# Reading the interface: an antibody Fv against the cyanophage Pam3 baseplate plug protein gp18

The target is a gp18 domain-containing protein from the baseplate plug of the cyanophage Pam3, a part of the machinery this virus uses to infect its host. The sequence used here may be one domain of a longer protein. The binder is an antibody Fv, a VH paired with a VL, and residues are numbered straight along each chain as shown.

Target sequence: MKVKFSFNTYYSETRVSVTLDSVGYDIELIWLDVEELWIASVYQNGRAVTEGRVVVVDMDLFGNIPNVGKLTFEGEKPNRNNIGVDCFLFYYEVSNV

Starting design: VH: EVQLVESGGGLIQPGGSLRLSCAASGFKLSSSDMSWVRQAPGKGLEWVSVIDTGGNTYYADSVKGRFTISRDNSKNTLYLQMSSLRAEDTAVYYCAREVNFNLVYWGQGTMVTVSS VL: DIQMTQSPFTLSASVGDRVTITCRASQSIFSNLNWYQQKPGKAPKLLIYAMGRLGSGVPSRFSGSESGTDFTLTISSLQPEDFATYYCQQDFMYPFTFGQGTKVEIK

The predicted pose of the binder on its target:
């Protein structure tokens, strides 16, 4: 399956809960005003799966985790105003190909 | 200017096969996710299939195993190969260009009628 | 598959009326809900996408809102060109699914 997330980024911090392949996650985005970049964190049952990752396109947030899909930002270079506009978070289920 | 022109529709008997084409202009077909959406006469919209920029394909359950989406980037053309056609496949078939999952650009459609 | 339940199926209104159409998703789709307008014999046109954003060239009398899995399209003051069928559509995951449509007719 392929999933696109529409986040509300009006505020500099947003958090969503989602079920991916029958596993529940919390995904958090925080804008760092001084650094002028987004950071992403992913939690499962309150435990960090990955934490404080600089948001860049084509980077898999689940890259170090066996037997899970790919969670990645795709589109234009992320800025304060374009998450959910032309830069999107996608989840791709594990592919056997 | 983005344009999408569908062709290849017509009358076909149940069990038959038909290939629809969608000629694209004003953009490179390979740079966008491309969908087929159909609408039976007097009915609502039904999403049929997509091919994404990476070449991955996805299908509605109603057509899975019978329809194949493909593209020819050298001709800037999207295809829908339909086989094992049923009366319920009778519809206007639209091709649509996705912009960030949104079906923003649509063709005018081509009619497929499946009847004996 | 995510089911989209749209209501009403038909709505009669006068020019100037406030029109409200609702759509319910069978599961959470976050803000991944689009609205399309379709006039007879024409292809659909994107009106509203994620978080109530207006499509290109769409007048500000159109707005979208959401509460949980319930989504609402509002036309604040109906104009003659707004007679059409309106569809909601989830774009959270494939397969994309549409509501059955709401035909808005002039009274």
């Amino acid at each position: 399956m392929k999933v696109k997330f529409s986040f509300n980024t009006y505020y500099s911090e947003t958090r969503v809960s989602v079920t991916l392949d029958s596993v529940g996650y919390d995904i958090e985005l925080i804008w760092l005003d001084v650094e002028e970049l987004w950071i992403a964190s992913v939690y499962q049952n309150g435990r960090a799966v990955t934490e404080g990752r600089v948001v860049v396109v084509d980077m898999d947030l689940f890259g170090n985790i066996p037997n899970v899909g790919k969670l990645t930002f795709e589109g234009e270079k992320p800025n304060r105003n374009n998450i959910g506009v032309d830069c999107f978070l996608f989840y791709y289920e594990v592919s056997n190909v | 200017e983005v344009q999408l022109v569908e062709s290849g529709g017509g009358l076909i008997q149940p069990g038959g096969s038909l290939r629809l084409s969608c000629a694209a202009s004003g953009f490179k077909l390979s740079s966008s996710d491309m969908s087929w959406v159909r609408q039976a006469p007097g009915k609502g919209l039904e999403w049929v299939s997509v091919i994404d920029t990476g070449g991955n394909t996805y299908y509605a359950d109603s057509v899975k195993g019978r329809f194949t989406i493909s593209r020819d980037n050298s001709k800037n053309t999207l295809y829908l190969q339909m086989s094992s056609l049923r009366a319920e496949d009778t519809a206007v078939y639209y091709c649509a260009r996705e912009v960030n999952f949104n079906l923003v650009y649509w063709g005018q459609g081509t009619m497929v009628t499946v009847s004996s | 598959d995510i089911q989209m339940t749209q209501s009403p199926f038909t709505l009669s209104a006068s020019v100037g009326d406030r029109v409200t159409i609702t759509c319910r998703a069978s599961q959470s789709i976050f803000s991944n809900l689009n609205w399309y307008q379709q006039k007879p014999g024409k292809a659909p046109k994107l009106l509203i996408y994620a978080m109530g954003r207006l499509g290109s060239g769409v007048p500000s009398r159109f707005s979208g809102s959401e509460s949980g899995t319930d989504f609402t399209l509002t036309i604040s003051s109906l104009q003659p060109e707004d007679f059409a069928t309106y569809y909601c559509q989830q774009d959270f995951m494939y397969p994309f699914t549409f509501g059955q449509g709401t035909k808005v007719e002039i009274k």

The site is formed mostly by β-strands. One edge is the target's N-terminal stretch, M1 to N8, which mixes lysines (K2, K4) with hydrophobic residues (V3, F5). Beside it lie V16 to V18, the aromatic residues F88, F90 and Y92, and the charged pair K70 and E74. A binder therefore meets greasy patches interrupted by positive charge.

Structures and outcomes alike are computed predictions, and no experiment stands behind them. The starting design has no reliable modelled pose, so its contacts cannot be listed. Each variant below is compared with the working design, the best one so far.

1. What happens when VL M51A trims a long, flexible side chain in CDR-L2 to a single methyl group? Predicted binding is weaker, and M51 stays in the working design. Neither version gives a trustworthy pose, so no contact can be named as the cause. The loss of hydrophobic surface may contribute, but that is only an inference.

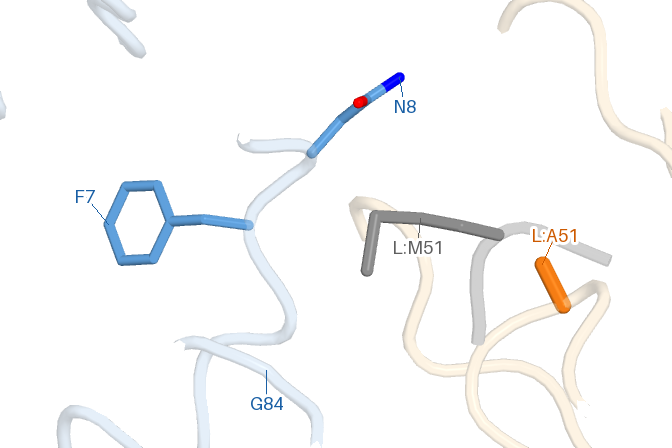
Close-up of VL M51A, with the old side chain in gray, the new one in orange and target residues F7, N8 and G84 in blue. Throughout, dashed lines are the polar contacts of just the one model drawn; the discussion ignores those that don't recur across predictions.

2. Can VL F30V, which puts a small branched side chain in place of an aromatic ring in CDR-L1, do the ring's job? Predicted binding is about the same, so F30 is kept. V30 is modelled against target V16, whereas the contacts of F30 are unknown. Valine is compatible with a greasy neighbor, but its small size may limit what it can cover.

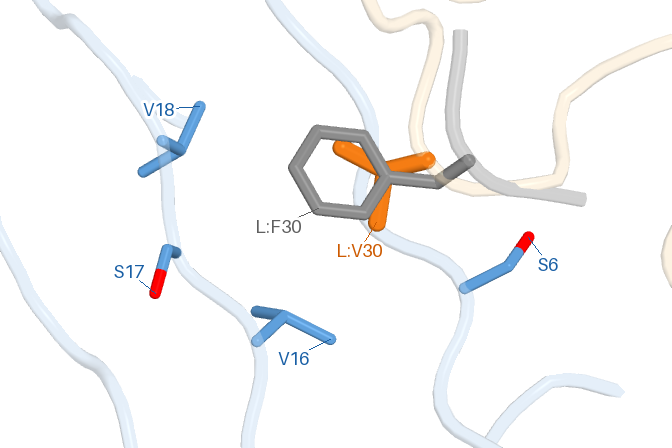
Close-up of VL F30V, with target residues S6, V16, S17 and V18.

3. Would a bulky aromatic ring serve better than a flexible chain in the middle of CDR-L3, as in VL M93F? Predicted binding is weaker, and M93 remains. No dependable pose exists before or after the mutation, so the contacts leave the result unexplained. The swap does exchange a flexible side chain for a rigid one, which may be harder to accommodate.

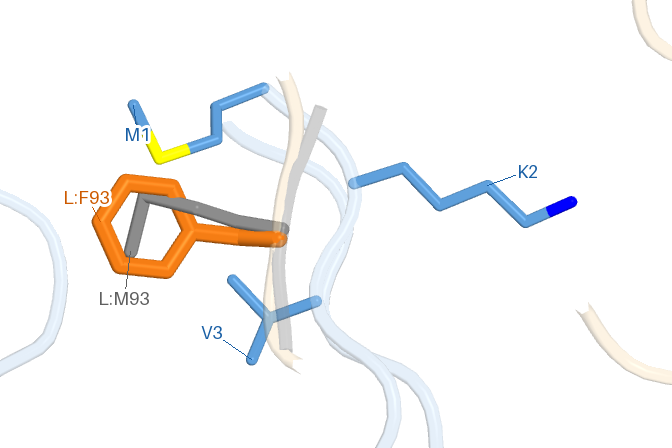
Close-up of VL M93F, with target residues M1, K2 and V3.

4. What do four simultaneous mutations do: VH N100T/F101L in CDR-H3, with VL F30Y in CDR-L1 and VL D91L in CDR-L3? Predicted binding is weaker, and none of the four is carried forward. With no reliable pose on either side, the contacts cannot say which change hurts. D91L does remove a negative charge from a binder facing a lysine-rich edge, but its share of the loss cannot be separated from the rest.

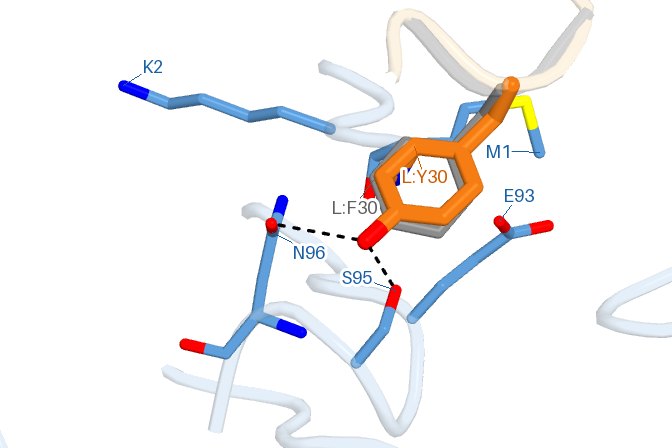
Close-up of VL F30Y from this four-mutation variant, with the old binder laid onto the new pose and target residues M1, K2, E93, S95 and N96.

5. Does VL A50Q, which gives CDR-L2 a longer, polar side chain, find something useful to hold? Predicted binding is weaker, so A50 stays. Again neither pose is dependable, and no contact can be credited or blamed. Glutamine is larger and more polar than alanine, so poor accommodation is possible but unproven.

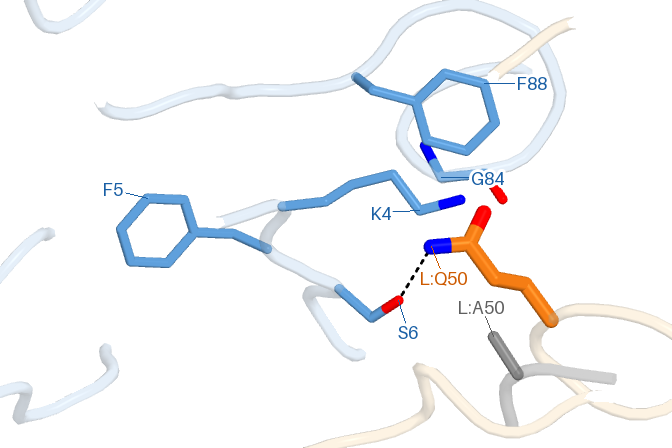
Close-up of VL A50Q, with target residues K4, F5, S6, G84 and F88.

6. Is the side chain of S31 in CDR-L1 dispensable, as VL S31G asks? Predicted binding is weaker, and the serine is retained. The models give no trustworthy contact for either residue. Glycine removes a small polar group and also makes the backbone more flexible, and either effect could matter here.

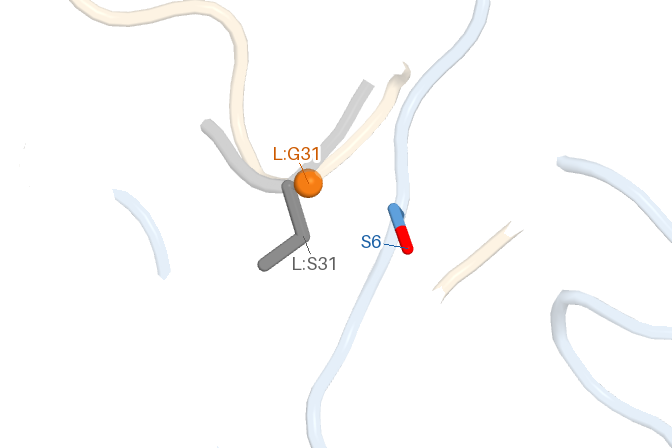
Close-up of VL S31G, with target residue S6.

7. What if the ring at position 30 in CDR-L1 gives way to a branched aliphatic chain, VL F30L? Predicted binding is stronger, and L30 joins the working design. The model now places L30 against target F5, V16 and V18, where F30 had no reliable pose. Leucine is flexible and fully nonpolar, which plausibly suits a patch rich in valine.

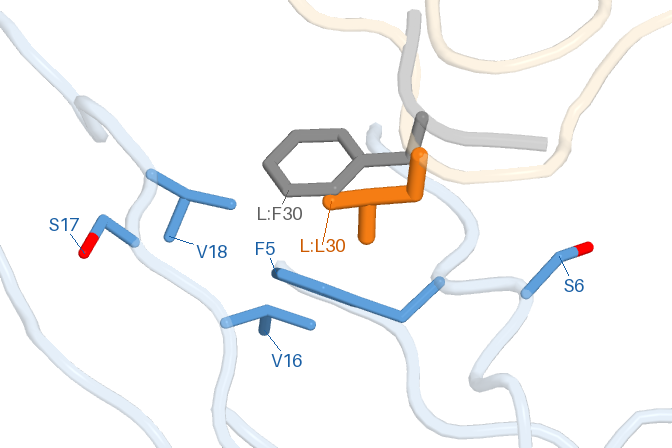
Close-up of VL F30L, with target residues F5, S6, V16, S17 and V18.

8. Should a hydrogen-bonding residue in CDR-L1 be exchanged for a greasy one, as in VL N32L? Predicted binding is stronger, and L32 is carried forward. N32 hydrogen-bonds to the backbone of target K4 and S6 and to S6 itself; L32 gives these up and lies against the same two residues. Elsewhere VH Y58 gains contact with M1, while the VH D33 salt bridge to K2 and the VL M51 contact with N8 disappear. One plausible reading is that nonpolar burial repays the lost polar bonds.

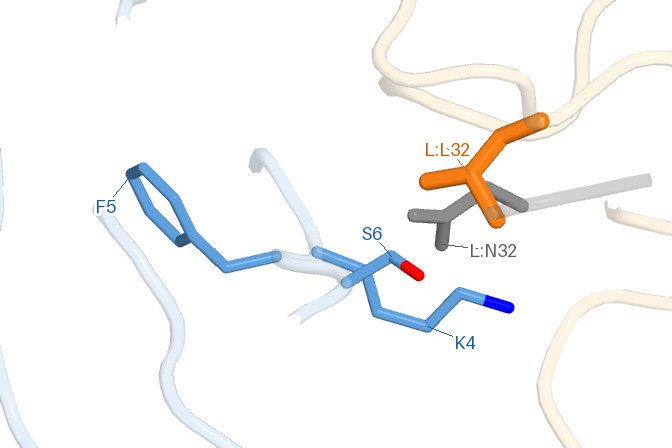
Close-up of VL N32L, with target residues K4, F5 and S6.

9. How much does the charge on D52 in CDR-H2 matter, if VH D52N keeps nearly the same shape but makes it neutral? Predicted binding is much weaker, and D52 stays. In the working design D52 forms a salt bridge with target K2; with N52 the model no longer settles on a dependable pose. Since the two side chains are so similar in size, the missing negative charge is the likeliest cause.

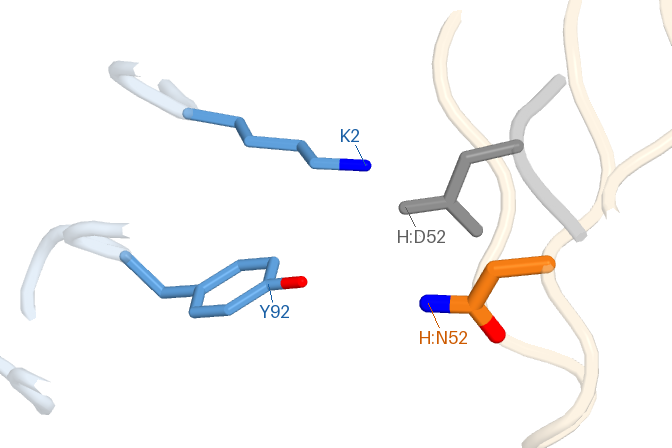
Close-up of VH D52N, with target residues K2 and Y92.

10. Can a compact aliphatic residue replace the aromatic ring at the tip of CDR-H3, as in VH F101I? Predicted binding is much weaker, and F101 is kept. The contact list does not explain this: F101 touches target K4 and F90, while I101 touches both of those and F88 as well. More neighbors do not guarantee a better interface, and the cause remains open.

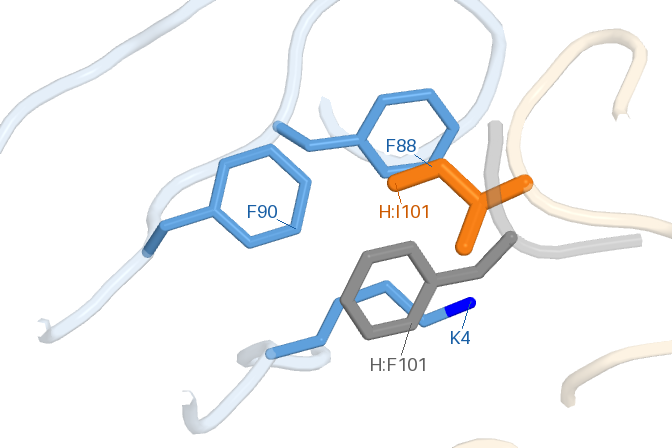
Close-up of VH F101I, with the old binder laid onto the new pose and target residues K4, F88 and F90.

11. What comes of combining VH G54K/T57I in CDR-H2, VH F101M in CDR-H3 and VL R53K in CDR-L2? Predicted binding is stronger, and all four mutations enter the working design. G54 has no lasting contact, whereas K54 forms a salt bridge with target E74, though it also sits near the like-charged K70. M101 keeps the contacts with K4 and F90 and adds K2. I57 has no steady contact, and K53 only grazes G84. The new salt bridge may help, but the gain belongs to the set and cannot be assigned to one member.

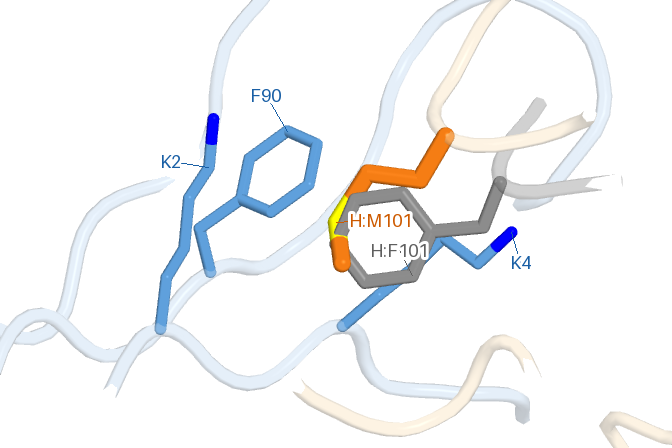
Close-up of VH F101M from this four-mutation variant, with target residues K2, K4 and F90.

12. Does VL G55Q, a longer polar side chain in CDR-L2, reach the target? Predicted binding is about the same, and G55 stays. Neither residue makes a steady contact with the target, which fits the lack of effect.

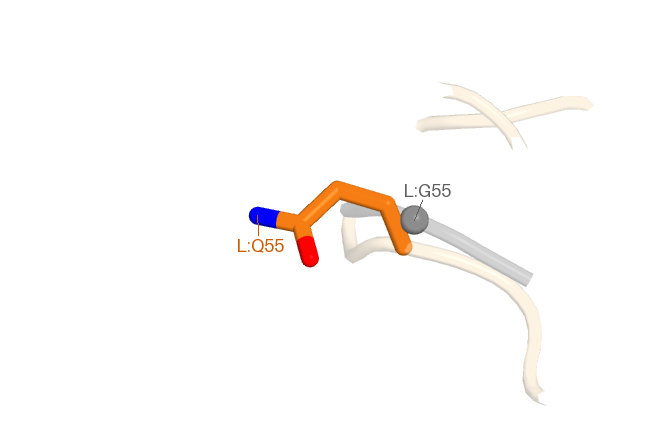
Close-up of VL G55Q, with no target residue close enough to be drawn.

13. With the rest of the interface changed, would an aromatic ring bearing a hydroxyl now suit position 30 in CDR-L1, as in VL L30Y? Predicted binding is weaker, and L30 is kept. Y30 touches the same target residues, F5, V16 and V18, so the difference lies elsewhere. VH N100 gains a hydrogen bond to the backbone of D86, and VL Y49 and K53 reach V85; but VH D52 loses its salt bridge with K2, VH Y58 its contact with K2, and VL L32 its contact with S6. The larger, more polar side chain may shift the binder away from a better fit.

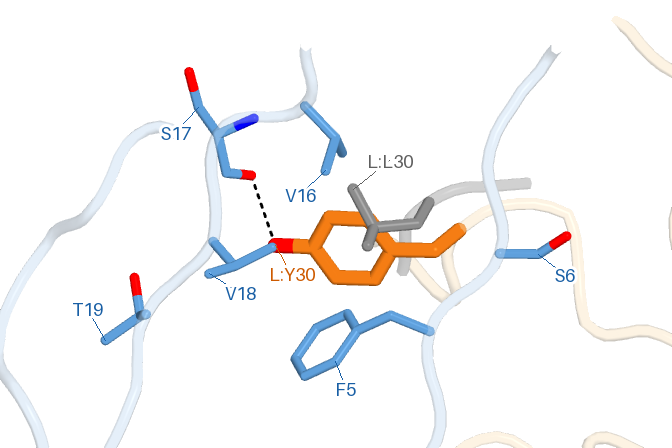
Close-up of VL L30Y, with target residues F5, S6, V16, S17, V18 and T19.

14. Is the hydroxyl the problem, or would the plain ring of VL L30F behave differently? Predicted binding is much weaker, and L30 stays. F30 still contacts target V18, and its backbone hydrogen-bonds to S6, but the contacts with F5 and V16 are gone. A rigid aromatic ring seems to suit this patch less well than leucine's flexible aliphatic chain.

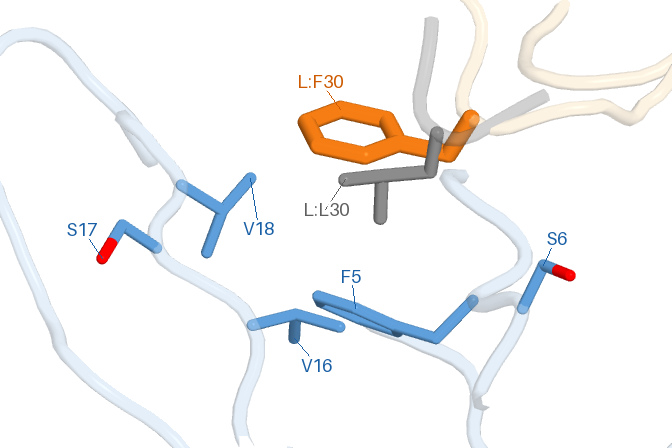
Close-up of VL L30F, with target residues F5, S6, V16, S17 and V18.

15. If D52 in CDR-H2 is replaced by a longer neutral residue, VH D52Q, can reach make up for charge? Predicted binding is weaker, so D52 remains. The salt bridge with target K2 is replaced by a glancing touch on K2 and Y92. VH Y58 gains a hydrogen bond to the backbone of M1 but loses its contact with K2, and a backbone pairing between VL Y94 and K2 is lost. As with asparagine, losing the negative charge beside a lysine is the simplest explanation.

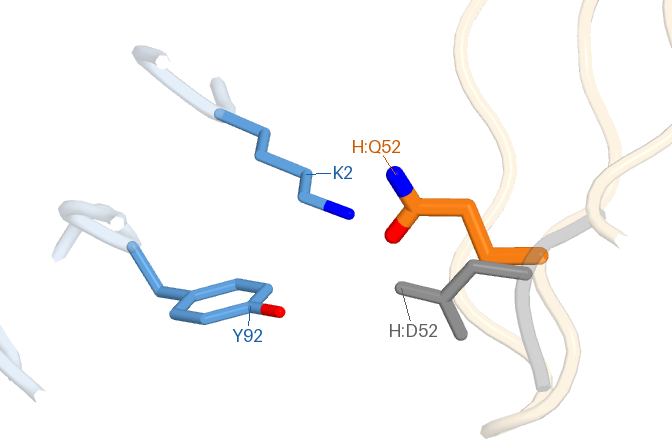
Close-up of VH D52Q, with target residues K2 and Y92.

16. Can a residue that does not touch the target matter, as VH L29F in CDR-H1 tests? Predicted binding is stronger, and F29 joins the working design. Neither L29 nor F29 has a steady target contact, and the VH D52 salt bridge with K2 is even lost from the model. The contacts therefore do not explain the gain; the larger aromatic ring may help support the loops from within, but that is conjecture.

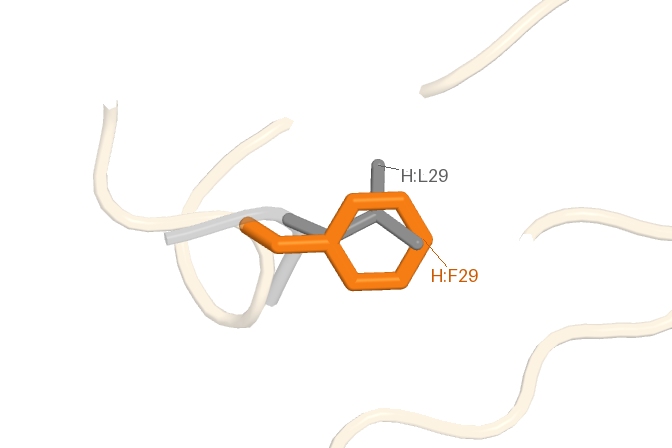
Close-up of VH L29F, with no target residue close enough to be drawn.

17. What does the hydroxyl of Y58 in CDR-H2 contribute, if VH Y58F removes it and leaves the ring? Predicted binding is weaker, and Y58 is kept. Both residues lie against target M1 and K2. Around them, VH K54 gains a salt bridge with the target's D58, while VH D33 loses its salt bridge with K2. The ring alone is evidently not enough in the model, and the lost polar group may be why.

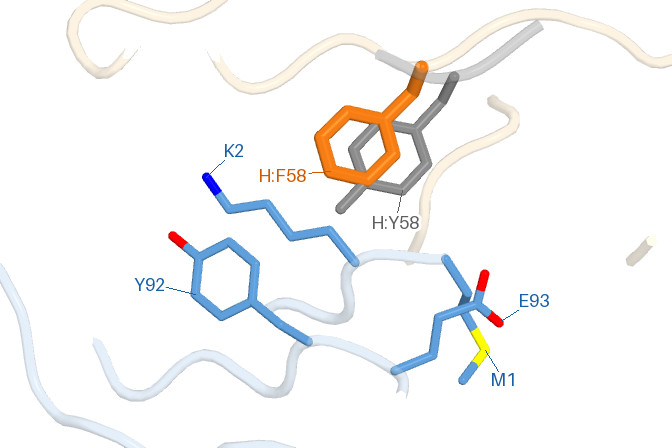
Close-up of VH Y58F, with target residues M1, K2, Y92 and E93.

The best design overall is the working design as it stands after VH L29F. It carries VH L29F/G54K/T57I/F101M and VL F30L/N32L/R53K, its modelled interface is confident, and its predicted binding is much stronger than that of the starting design.

Final design: VH: EVQLVESGGGLIQPGGSLRLSCAASGFKFSSSDMSWVRQAPGKGLEWVSVIDTKGNIYYADSVKGRFTISRDNSKNTLYLQMSSLRAEDTAVYYCAREVNMNLVYWGQGTMVTVSS VL: DIQMTQSPFTLSASVGDRVTITCRASQSILSLLNWYQQKPGKAPKLLIYAMGKLGSGVPSRFSGSESGTDFTLTISSLQPEDFATYYCQQDFMYPFTFGQGTKVEIK

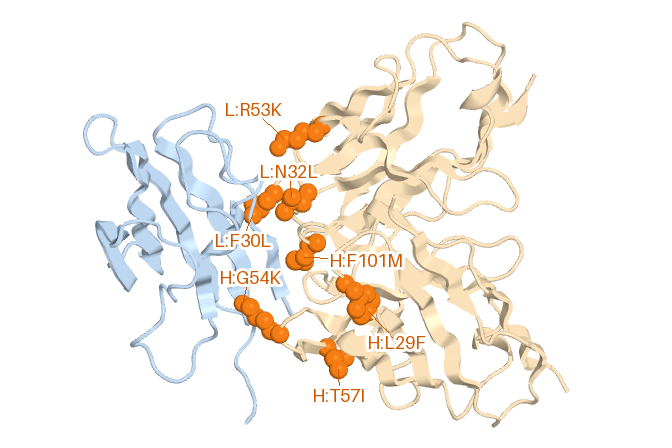
The whole final complex, with the target in pale blue, the binder in pale orange and the side chains that differ from the start as orange spheres.

What does this target want from a binder? The predictions favor negative charge facing its lysines. In the final model VH D33 pairs with K2 and VL D91 with K4. VH D52 no longer shows its salt bridge there, yet both neutral replacements weakened predicted binding when tested before L29F, so keeping the aspartate is the safer choice.

They also favor flexible aliphatic side chains in CDR-L1. L30 covers F5 and V16, and L32 covers K4, F5 and S6. At position 30, valine merely matches the original phenylalanine, while tyrosine and phenylalanine both do worse than leucine. In CDR-H3, M101 lies against K2, K4 and F90; isoleucine fails there, though methionine's own merit is untested because it arrived with other mutations. The same doubt applies to K54, which pairs with E74 but sits close to K70.

Y58 is best left as tyrosine over M1 and K2, and M93 as methionine over M1 and V3. The backbones of VL F92 and Y94 pair with K4 and K2, so CDR-L3 should keep a shape that allows this. What to avoid is neutralizing D52, placing an aromatic ring at VL position 30, or judging a mutation by its contacts alone: F101I gains a neighbor and fails, while L29F touches nothing and helps.